Designing a minibinder against a DUF3293 domain-containing protein

The surface covered by the binder had two parts: a helix mixing charged side chains with alanines and a methionine, and a neighboring set of strands rich in nonpolar residues. It belonged to a DUF3293 domain-containing protein from an Acidimicrobiaceae bacterium, and the 64-residue binder lay against it mainly through its second and third helices. Every structure and binding effect described here was computed, not measured.

Target sequence: MREITEELWEEYLTARLDVLLPQGDRVELRDCGTEYFGARSAVVLTAWNPMGEEVDLEENERKNAELAMDLAALSVDFLPCIGSSADTSYREAGFIAFDLDEELAIGLLRKYRQLGYYFALGRTIECRLSDSDEKREVKEISTR

Starting binder sequence: SEEEIKNDYGMTLKEAKEKIEKLLEEAKKSDDREFMIILVKAATNLYDVTGDPEFLYKALEVIK

In silico complex, binder last:
Amino acid sequence: MREITEELWEEYLTARLDVLLPQGDRVELRDCGTEYFGARSAVVLTAWNPMGEEVDLEENERKNAELAMDLAALSVDFLPCIGSSADTSYREAGFIAFDLDEELAIGLLRKYRQLGYYFALGRTIECRLSDSDEKREVKEISTR
Amino acid sequence: SEEEIKNDYGMTLKEAKEKIEKLLEEAKKSDDREFMIILVKAATNLYDVTGDPEFLYKALEVIK
Repeated sequence: MREITEELWEEYLTARLDVLLPQGDRVELRDCGTEYFGARSAVVLTAWNPMGEEVDLEENERKNAELAMDLAALSVDFLPCIGSSADTSYREAGFIAFDLDEELAIGLLRKYRQLGYYFALGRTIECRLSDSDEKREVKEISTR
Repeated sequence: SEEEIKNDYGMTLKEAKEKIEKLLEEAKKSDDREFMIILVKAATNLYDVTGDPEFLYKALEVIK
């Protein structure tokens, strides 16, 4: 069992979540939530760095490609999504998957040994843990 | 300087694009899961190095 420290929570809650669009533009999920995507529910998940433990790039890329294959097999709509630390020193490739059932999402997180994921609906984004009921709201980026 | 940039696999950018184009054509003919994983992995790495998502999106369309 892995405990989530307040420091790790802070990292999760301040991460940038950039959705990559087919034309090459990016949409920051904390800025718009799922409103840009027709207000569908969405899950952001990755296969990088199982259990928060750093692994080499080749393994991370392979596991994430396997995750893409799993999402495609479920026939859900999904796009590439990059999570990065607030200071931009760290990033993980992943995906945003739309209308993905929570039970299926948790199954994928367990397959890839991931500690948590993001759930978004409307302008609300929550970081949720895979092995507990813990969740915390990610603050949206103010419009100014 | 396209020829001077190498991906994390030691390939020039031109070599990487040519490989991915060949993988895309083969993927249209086959349902081999391992082949599709290699394609998506290579396309993701090219995006990471160049910032250009063209091949990543082509690869993701093929596996759908």

Each trial made mutations in the running best, initially the starting binder, and was compared with it. All mutated residues belonged to the binder.

Trial 1. Leucine 60 to histidine was paired with lysine 64 to asparagine. Leu60, in the third helix, had rested on the target's Phe78, Pro80 and Phe95, and the terminal Lys64 on Phe78. The variant looked like a far worse binder than the running best in the prediction, and was dropped. It had no reliable placement on the target. A polar histidine may have suited this greasy patch poorly, though neither mutation was tested alone.

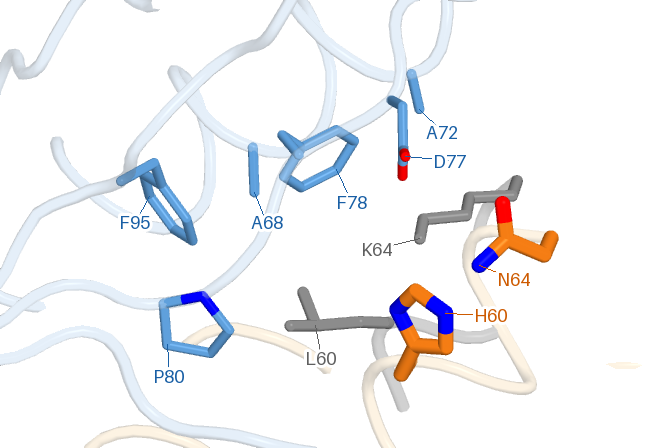
Leucine 60 to histidine and lysine 64 to asparagine, overlaid on the earlier pose near target Phe78, Pro80 and Phe95, with old side chains gray, new ones orange and target residues blue. Here and below, any dashes link polar atoms that lie close in one sampled model; the discussion ignores those that don't recur across predictions.

Trial 2. Arginine 33 to proline came with tyrosine 47 to phenylalanine, both in the second helix. Arg33 had touched the target's Met69 and sat near its like-charged Lys111; Tyr47 had contacted target Leu20 and Ile82 and hydrogen-bonded to Arg26. Predicted binding improved, and this became the running best. Pro33 only grazed Met69, while Phe47 kept both nonpolar contacts. Relief of charge repulsion, loss of a hydroxyl beside nonpolar residues, or both could have helped.

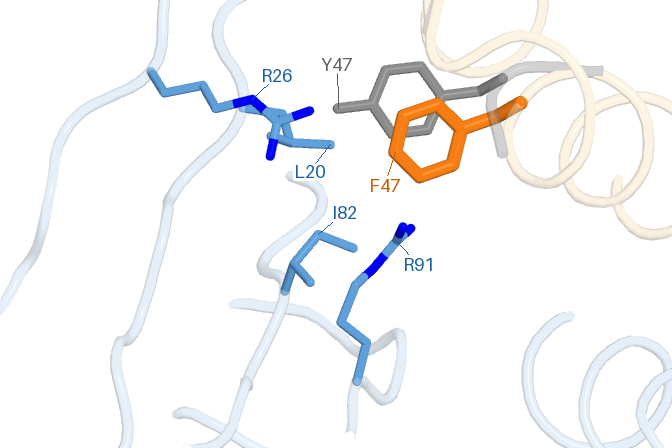
Tyrosine 47 to phenylalanine, with target Leu20, Arg26 and Ile82.

Trial 3. Proline 33 to valine was combined with lysine 64 to methionine. Pro33 had brushed the target's Met69, and Lys64 had lain against target Phe78 and hydrogen-bonded to its backbone. The pair was predicted to be a much weaker binder and was discarded. No dependable complex emerged. Methionine could not supply lysine's side-chain hydrogen bond, but losing a proline suited to the start of a helix might also have mattered.

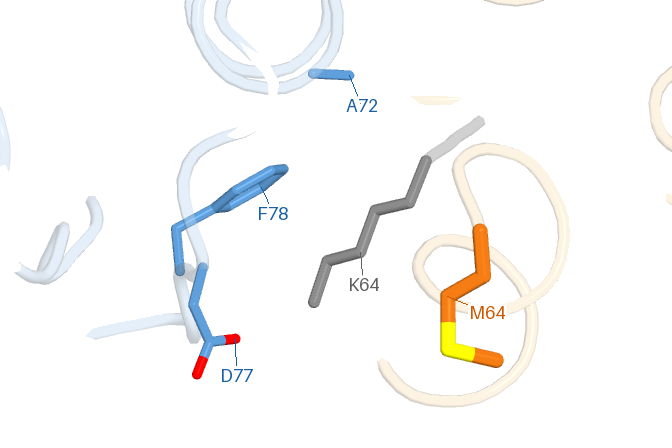
Lysine 64 to methionine, overlaid on the earlier pose near target Asp77 and Phe78.

Trial 4. Lysine 41 to leucine altered the middle of the second helix, where the lysine had formed a salt bridge with the target's Glu58 and leaned on Glu61 and Arg62. The calculation placed it below the running best, which stayed. Leu41 still touched Glu61 and Arg62, but the bridge was gone, as was the hydrogen bond from binder Asn45 to Glu61. Nonpolar contact alone was apparently a poor substitute beside two glutamates.

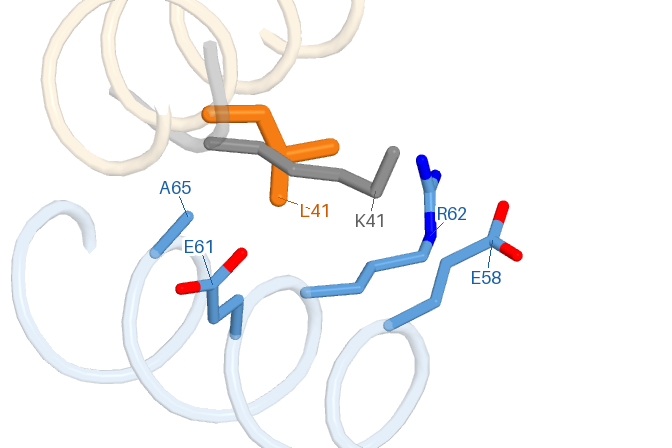
Lysine 41 to leucine, with target Glu58, Glu61 and Arg62.

Trial 5. Tyrosine 57 to glutamate accompanied leucine 60 to aspartate, both in the third helix. Tyr57 had nestled against the target's Leu20, Leu21, Pro22 and Pro80, hydrogen-bonding to the backbone of both leucines; Leu60 had met target Phe78, Pro80 and Phe95. The computed binding verdict was strongly unfavorable, and the pair was dropped. The binder's position became uncertain, probably because burying two carboxylates against nonpolar surface strips them of water with little in return.

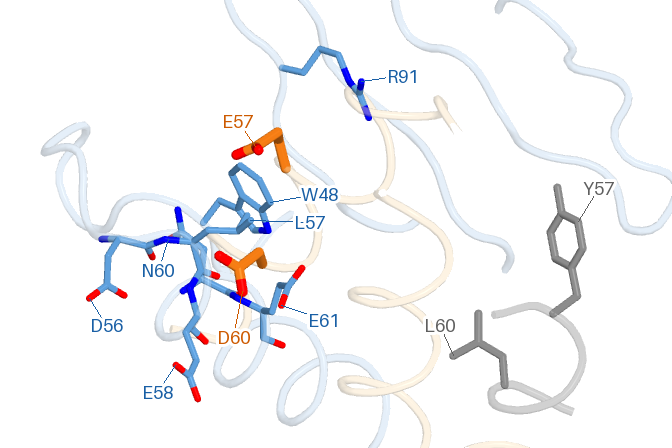
Tyrosine 57 to glutamate and leucine 60 to aspartate, overlaid on the earlier pose, with target Trp48, Leu57, Glu61 and Arg91 among the residues drawn.

Trial 6. Lysine 41 to valine was joined by leucine 56 to phenylalanine. Lys41 had bridged to the target's Glu58 and touched Glu61 and Arg62, while Leu56, in the third helix, had touched target Pro80. The variant looked like a worse binder in the model and was set aside. Val41 reached only Glu61, and Phe56 stayed on Pro80. A few contacts appeared elsewhere, but binder Tyr57 lost its hydrogen bonds and its hold on target Leu20. Either the missing bridge or the bulkier ring could have been responsible.

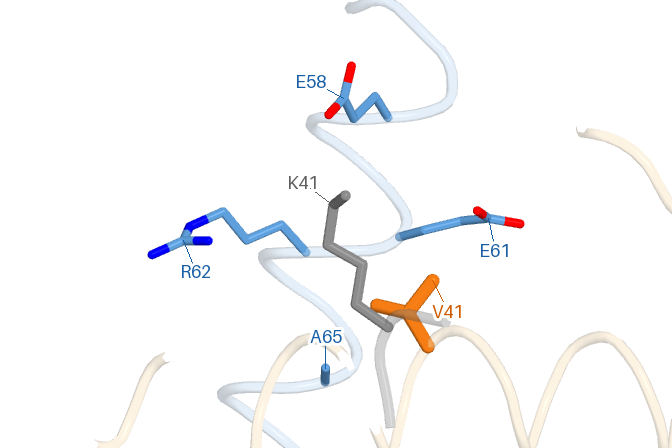
Lysine 41 to valine, with target Glu58, Glu61 and Arg62.

Trial 7. Tyrosine 57 to arginine replaced the ring that had lain among the target's Leu20, Leu21, Pro22 and Pro80 and hydrogen-bonded to the backbone there. Relative to the running best, predicted binding deteriorated sharply, so tyrosine stayed. No credible docking was found. Arginine can donate hydrogen bonds too, which suggested that the site depended more on an uncharged ring filling the space.

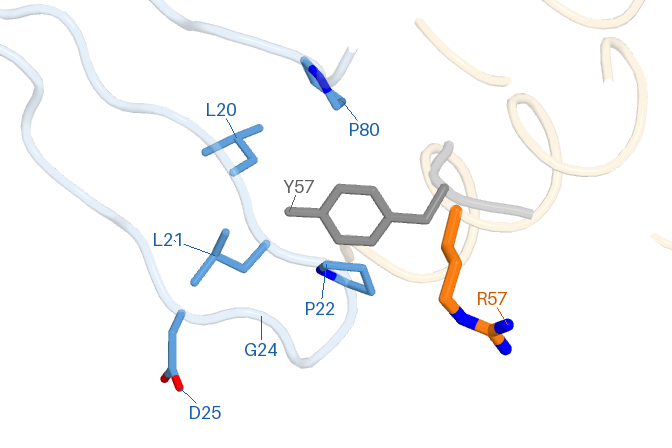
Tyrosine 57 to arginine, overlaid on the earlier pose near target Leu20, Leu21, Pro22 and Pro80.

Trial 8. Lysine 41 to arginine and aspartate 48 to glutamate each preserved a charge on the second helix. Lys41 had paired with the target's Glu58, and Asp48 had sat near the like-charged target Glu61. The variant was computed to be a weaker binder and was not kept. Arg41 retained the bridge and the contacts with target Glu61 and Arg62, and Glu48 remained near Glu61, so the contacts did not explain the decline.

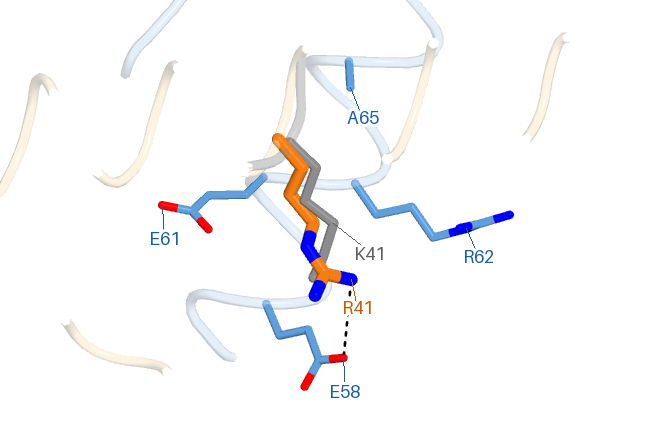
Lysine 41 to arginine, with target Glu58, Glu61 and Arg62.

Trial 9. Glutamate 34 to arginine came with phenylalanine 47 to isoleucine, near opposite ends of the second helix. Glu34 had made a salt bridge with the target's Arg62, and Phe47 had covered target Leu20 and Ile82. The prediction put the pair far below the running best, and it was discarded. Its placement was unreliable. The charge reversal presumably turned attraction into repulsion, and isoleucine may have lacked the ring's reach.

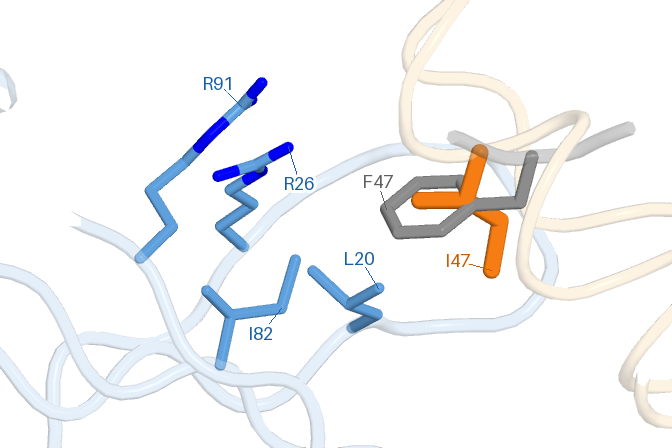
Phenylalanine 47 to isoleucine, with target Leu20, Arg26 and Ile82.

Trial 10. Valine 40 to methionine was paired with phenylalanine 47 to aspartate. Val40, in the second helix, had sat on the target's Ala65, and Phe47 on target Leu20 and Ile82. The predicted verdict was very unfavorable, and the running best stood. The model settled on no trustworthy arrangement. Methionine may have crowded the close approach to Ala65, while aspartate offered little to two nonpolar neighbors.

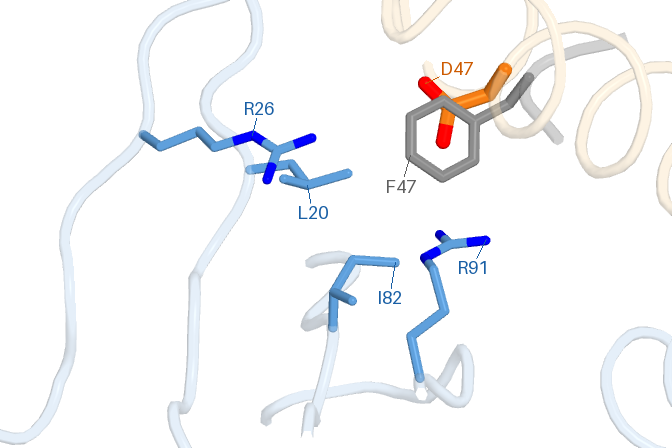
Phenylalanine 47 to aspartate, with target Leu20, Arg26 and Ile82.

Trial 11. Alanine 42 to tyrosine, in the second helix, accompanied aspartate 52 to asparagine, in the following loop. Neither original residue had touched the target consistently. The variant looked like a better binder in the calculation and became the running best. The new residues made no lasting target contact either, but the binder's Tyr9, in an earlier loop, now rested on target Glu61. The benefit was probably indirect, perhaps through positioning that loop or removing a negative charge.

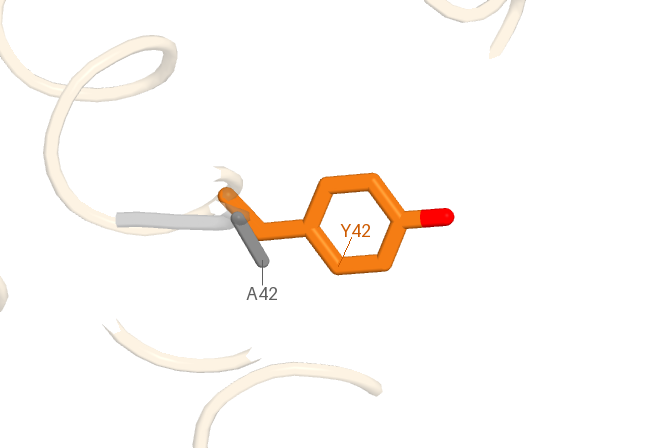
Alanine 42 to tyrosine, with no target residue near enough to draw.

Trial 12. Tyrosine 42 to threonine and asparagine 52 to aspartate changed the same two positions, both without regular target contacts. Modelled binding deteriorated, so Tyr42 and Asn52 remained. The replacements also stayed clear of the target, and binder Tyr9 lost its packing against target Glu61. This fitted an indirect effect without showing which position caused it.

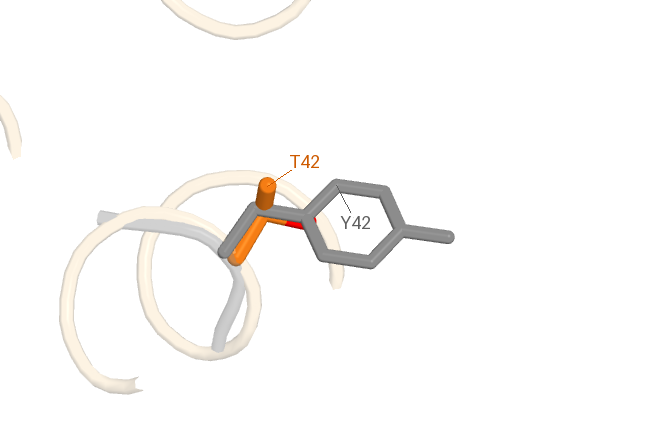
Tyrosine 42 to threonine, with no target residue within drawing range.

Trial 13. Isoleucine 37 to leucine was combined with tyrosine 57 to proline. Ile37, in the second helix, had lain against the target's Arg62 and Glu66, and Tyr57 against target Leu20, Leu21, Pro22 and Pro80. The variant was predicted to be a far weaker binder and was dropped. It yielded no convincing complex. Proline seemed the likelier cause, since it removed the ring and tends to disrupt helices, but the leucine was not tested separately.

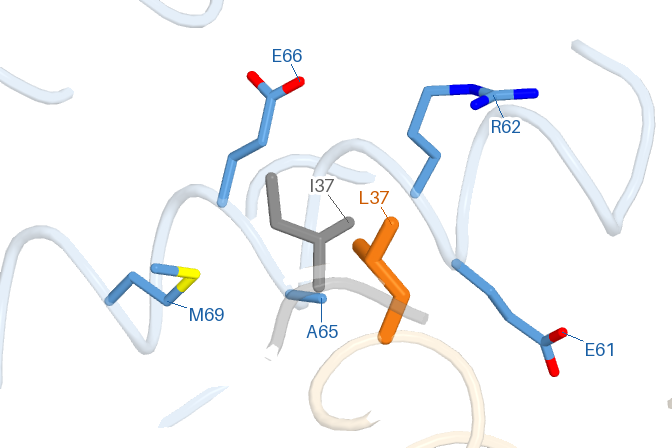
Isoleucine 37 to leucine, with target Arg62, Ala65 and Glu66.

Trial 14. Tyrosine 9 to valine came with leucine 56 to glutamine. In the running best, Tyr9 had touched the target's Glu58 and Glu61 and hydrogen-bonded to the latter; Leu56 had touched target Pro80. The computation placed the pair far below the running best, which was retained. Val9 had no persistent target contact, while Gln56 still met Pro80. Nearby, binder Tyr57 and Leu60 gained contacts, but Tyr57 lost its hydrogen bond to target Leu21. Valine probably lacked both the reach and the hydroxyl that Tyr9 had used.

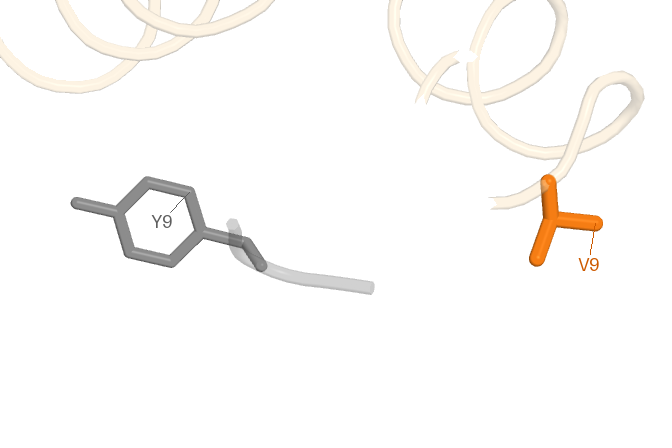
Tyrosine 9 to valine, with the old binder overlaid on the new pose and no target residue near enough to draw.

Trial 15. Tyrosine 9 to lysine was made alone, replacing the loop residue that had contacted the target's Glu58 and Glu61. The predicted verdict was strongly unfavorable, and tyrosine stayed. Despite its complementary charge, Lys9 engaged neither glutamate steadily, although binder Lys41 gained packing against Glu58. A rigid ring with a hydroxyl apparently served here better than a flexible, positive chain.

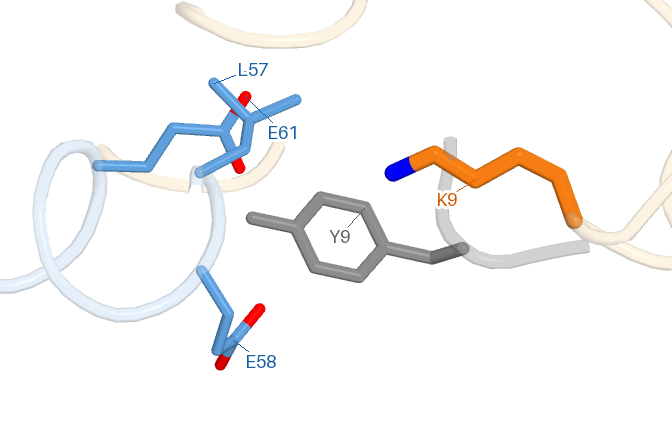
Tyrosine 9 to lysine, with target Leu57, Glu58 and Glu61.

Trial 16. Lysine 41 to tyrosine was joined by asparagine 45 to proline, one helical turn away. Lys41 had bridged to the target's Glu58, and Asn45 had hydrogen-bonded to target Glu61. The variant looked like a far worse binder in the prediction and was discarded. The binder shifted, Tyr41 touched only Glu61, and Pro45 lost contact. Binder Asp8 also left target Leu57, and binder Tyr9 lost its Glu58 contact and Glu61 hydrogen bond. The lost charge and a mid-helix proline plausibly unsettled this whole polar cluster.

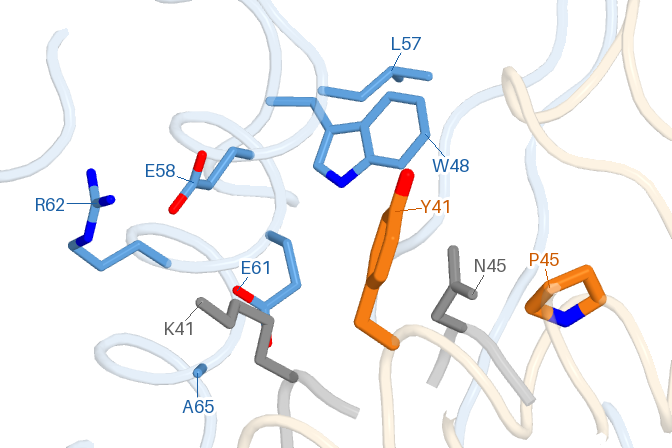
Lysine 41 to tyrosine and asparagine 45 to proline, with target Leu57, Glu58, Glu61 and Arg62.

Trial 17. Tyrosine 57 to phenylalanine removed only the hydroxyl from a residue that had hydrogen-bonded to the backbone of the target's Leu20 and Leu21 and packed against both, along with Pro22 and Pro80. Predicted binding improved, and the variant became the running best. Phe57 kept all of that packing without the hydrogen bonds. Those bonds may not have repaid the cost of taking the hydroxyl out of water.

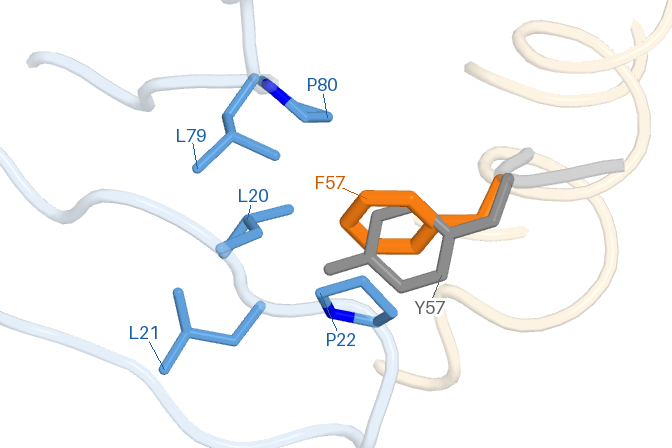
Tyrosine 57 to phenylalanine, with target Leu20, Leu21, Pro22 and Pro80.

Trial 18. Asparagine 45 to serine accompanied phenylalanine 47 to tyrosine. Asn45 had touched and hydrogen-bonded to the target's Glu61, and Phe47 had covered target Leu20 and Ile82. The variant was computed to be a much weaker binder and was not kept. Ser45 scarcely reached Glu61, while Tyr47 kept Leu20 and regained the hydrogen bond to target Arg26 but lost Ile82. The shorter serine and the restored hydroxyl could each have contributed.

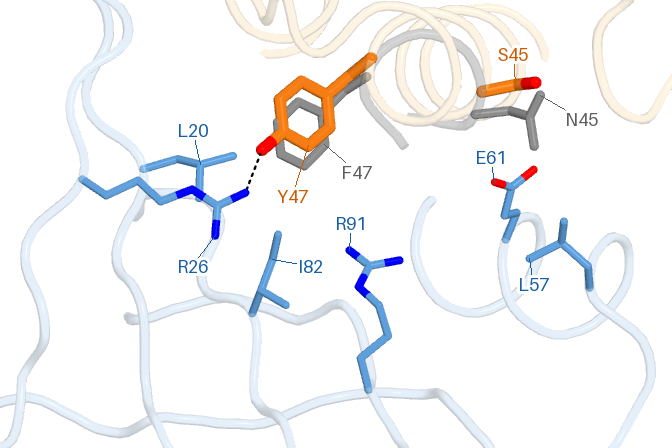
Asparagine 45 to serine and phenylalanine 47 to tyrosine, with target Leu20, Arg26, Glu61 and Ile82.

The best design overall came from trial 17 and carried Pro33, Tyr42, Phe47, Asn52 and Phe57. It was predicted to bind far better than the starting binder, with a confidently modelled interface.

Final binder sequence: SEEEIKNDYGMTLKEAKEKIEKLLEEAKKSDDPEFMIILVKYATNLFDVTGNPEFLFKALEVIK

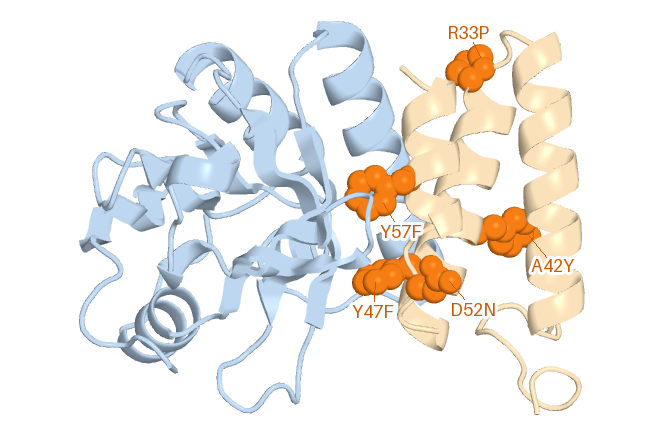
The final complex, with the target pale blue, the binder pale orange and side chains that differ from the start as orange spheres.

Over the target's strands, the predictions favored nonpolar binder side chains. The clearest case was phenylalanine at 57, against target Leu20, Leu21, Pro22 and Pro80. Paired mutations also supported phenylalanine at 47, on target Leu20 and Ile82, and leucines at 56 and 60, around target Pro80.

Along the target's helix, they favored specific polar partners: binder Tyr9 and Asn45 hydrogen-bonding to Glu61, binder Lys41 bridging to Glu58, and binder Glu34 bridging to Arg62. Only Tyr9 and Lys41 of these were tested singly. The binder's Met36, Ile37, Val40 and Ile63 supplied nonpolar packing along that helix, and its Lys64 rested on target Phe78. Pro33, Tyr42 and Asn52 were worth keeping, though their separate contributions remained unknown.

The predictions argued against charges at binder positions 47, 57 and 60, prolines at 45 and 57, and giving up Tyr9 or the charge at 41.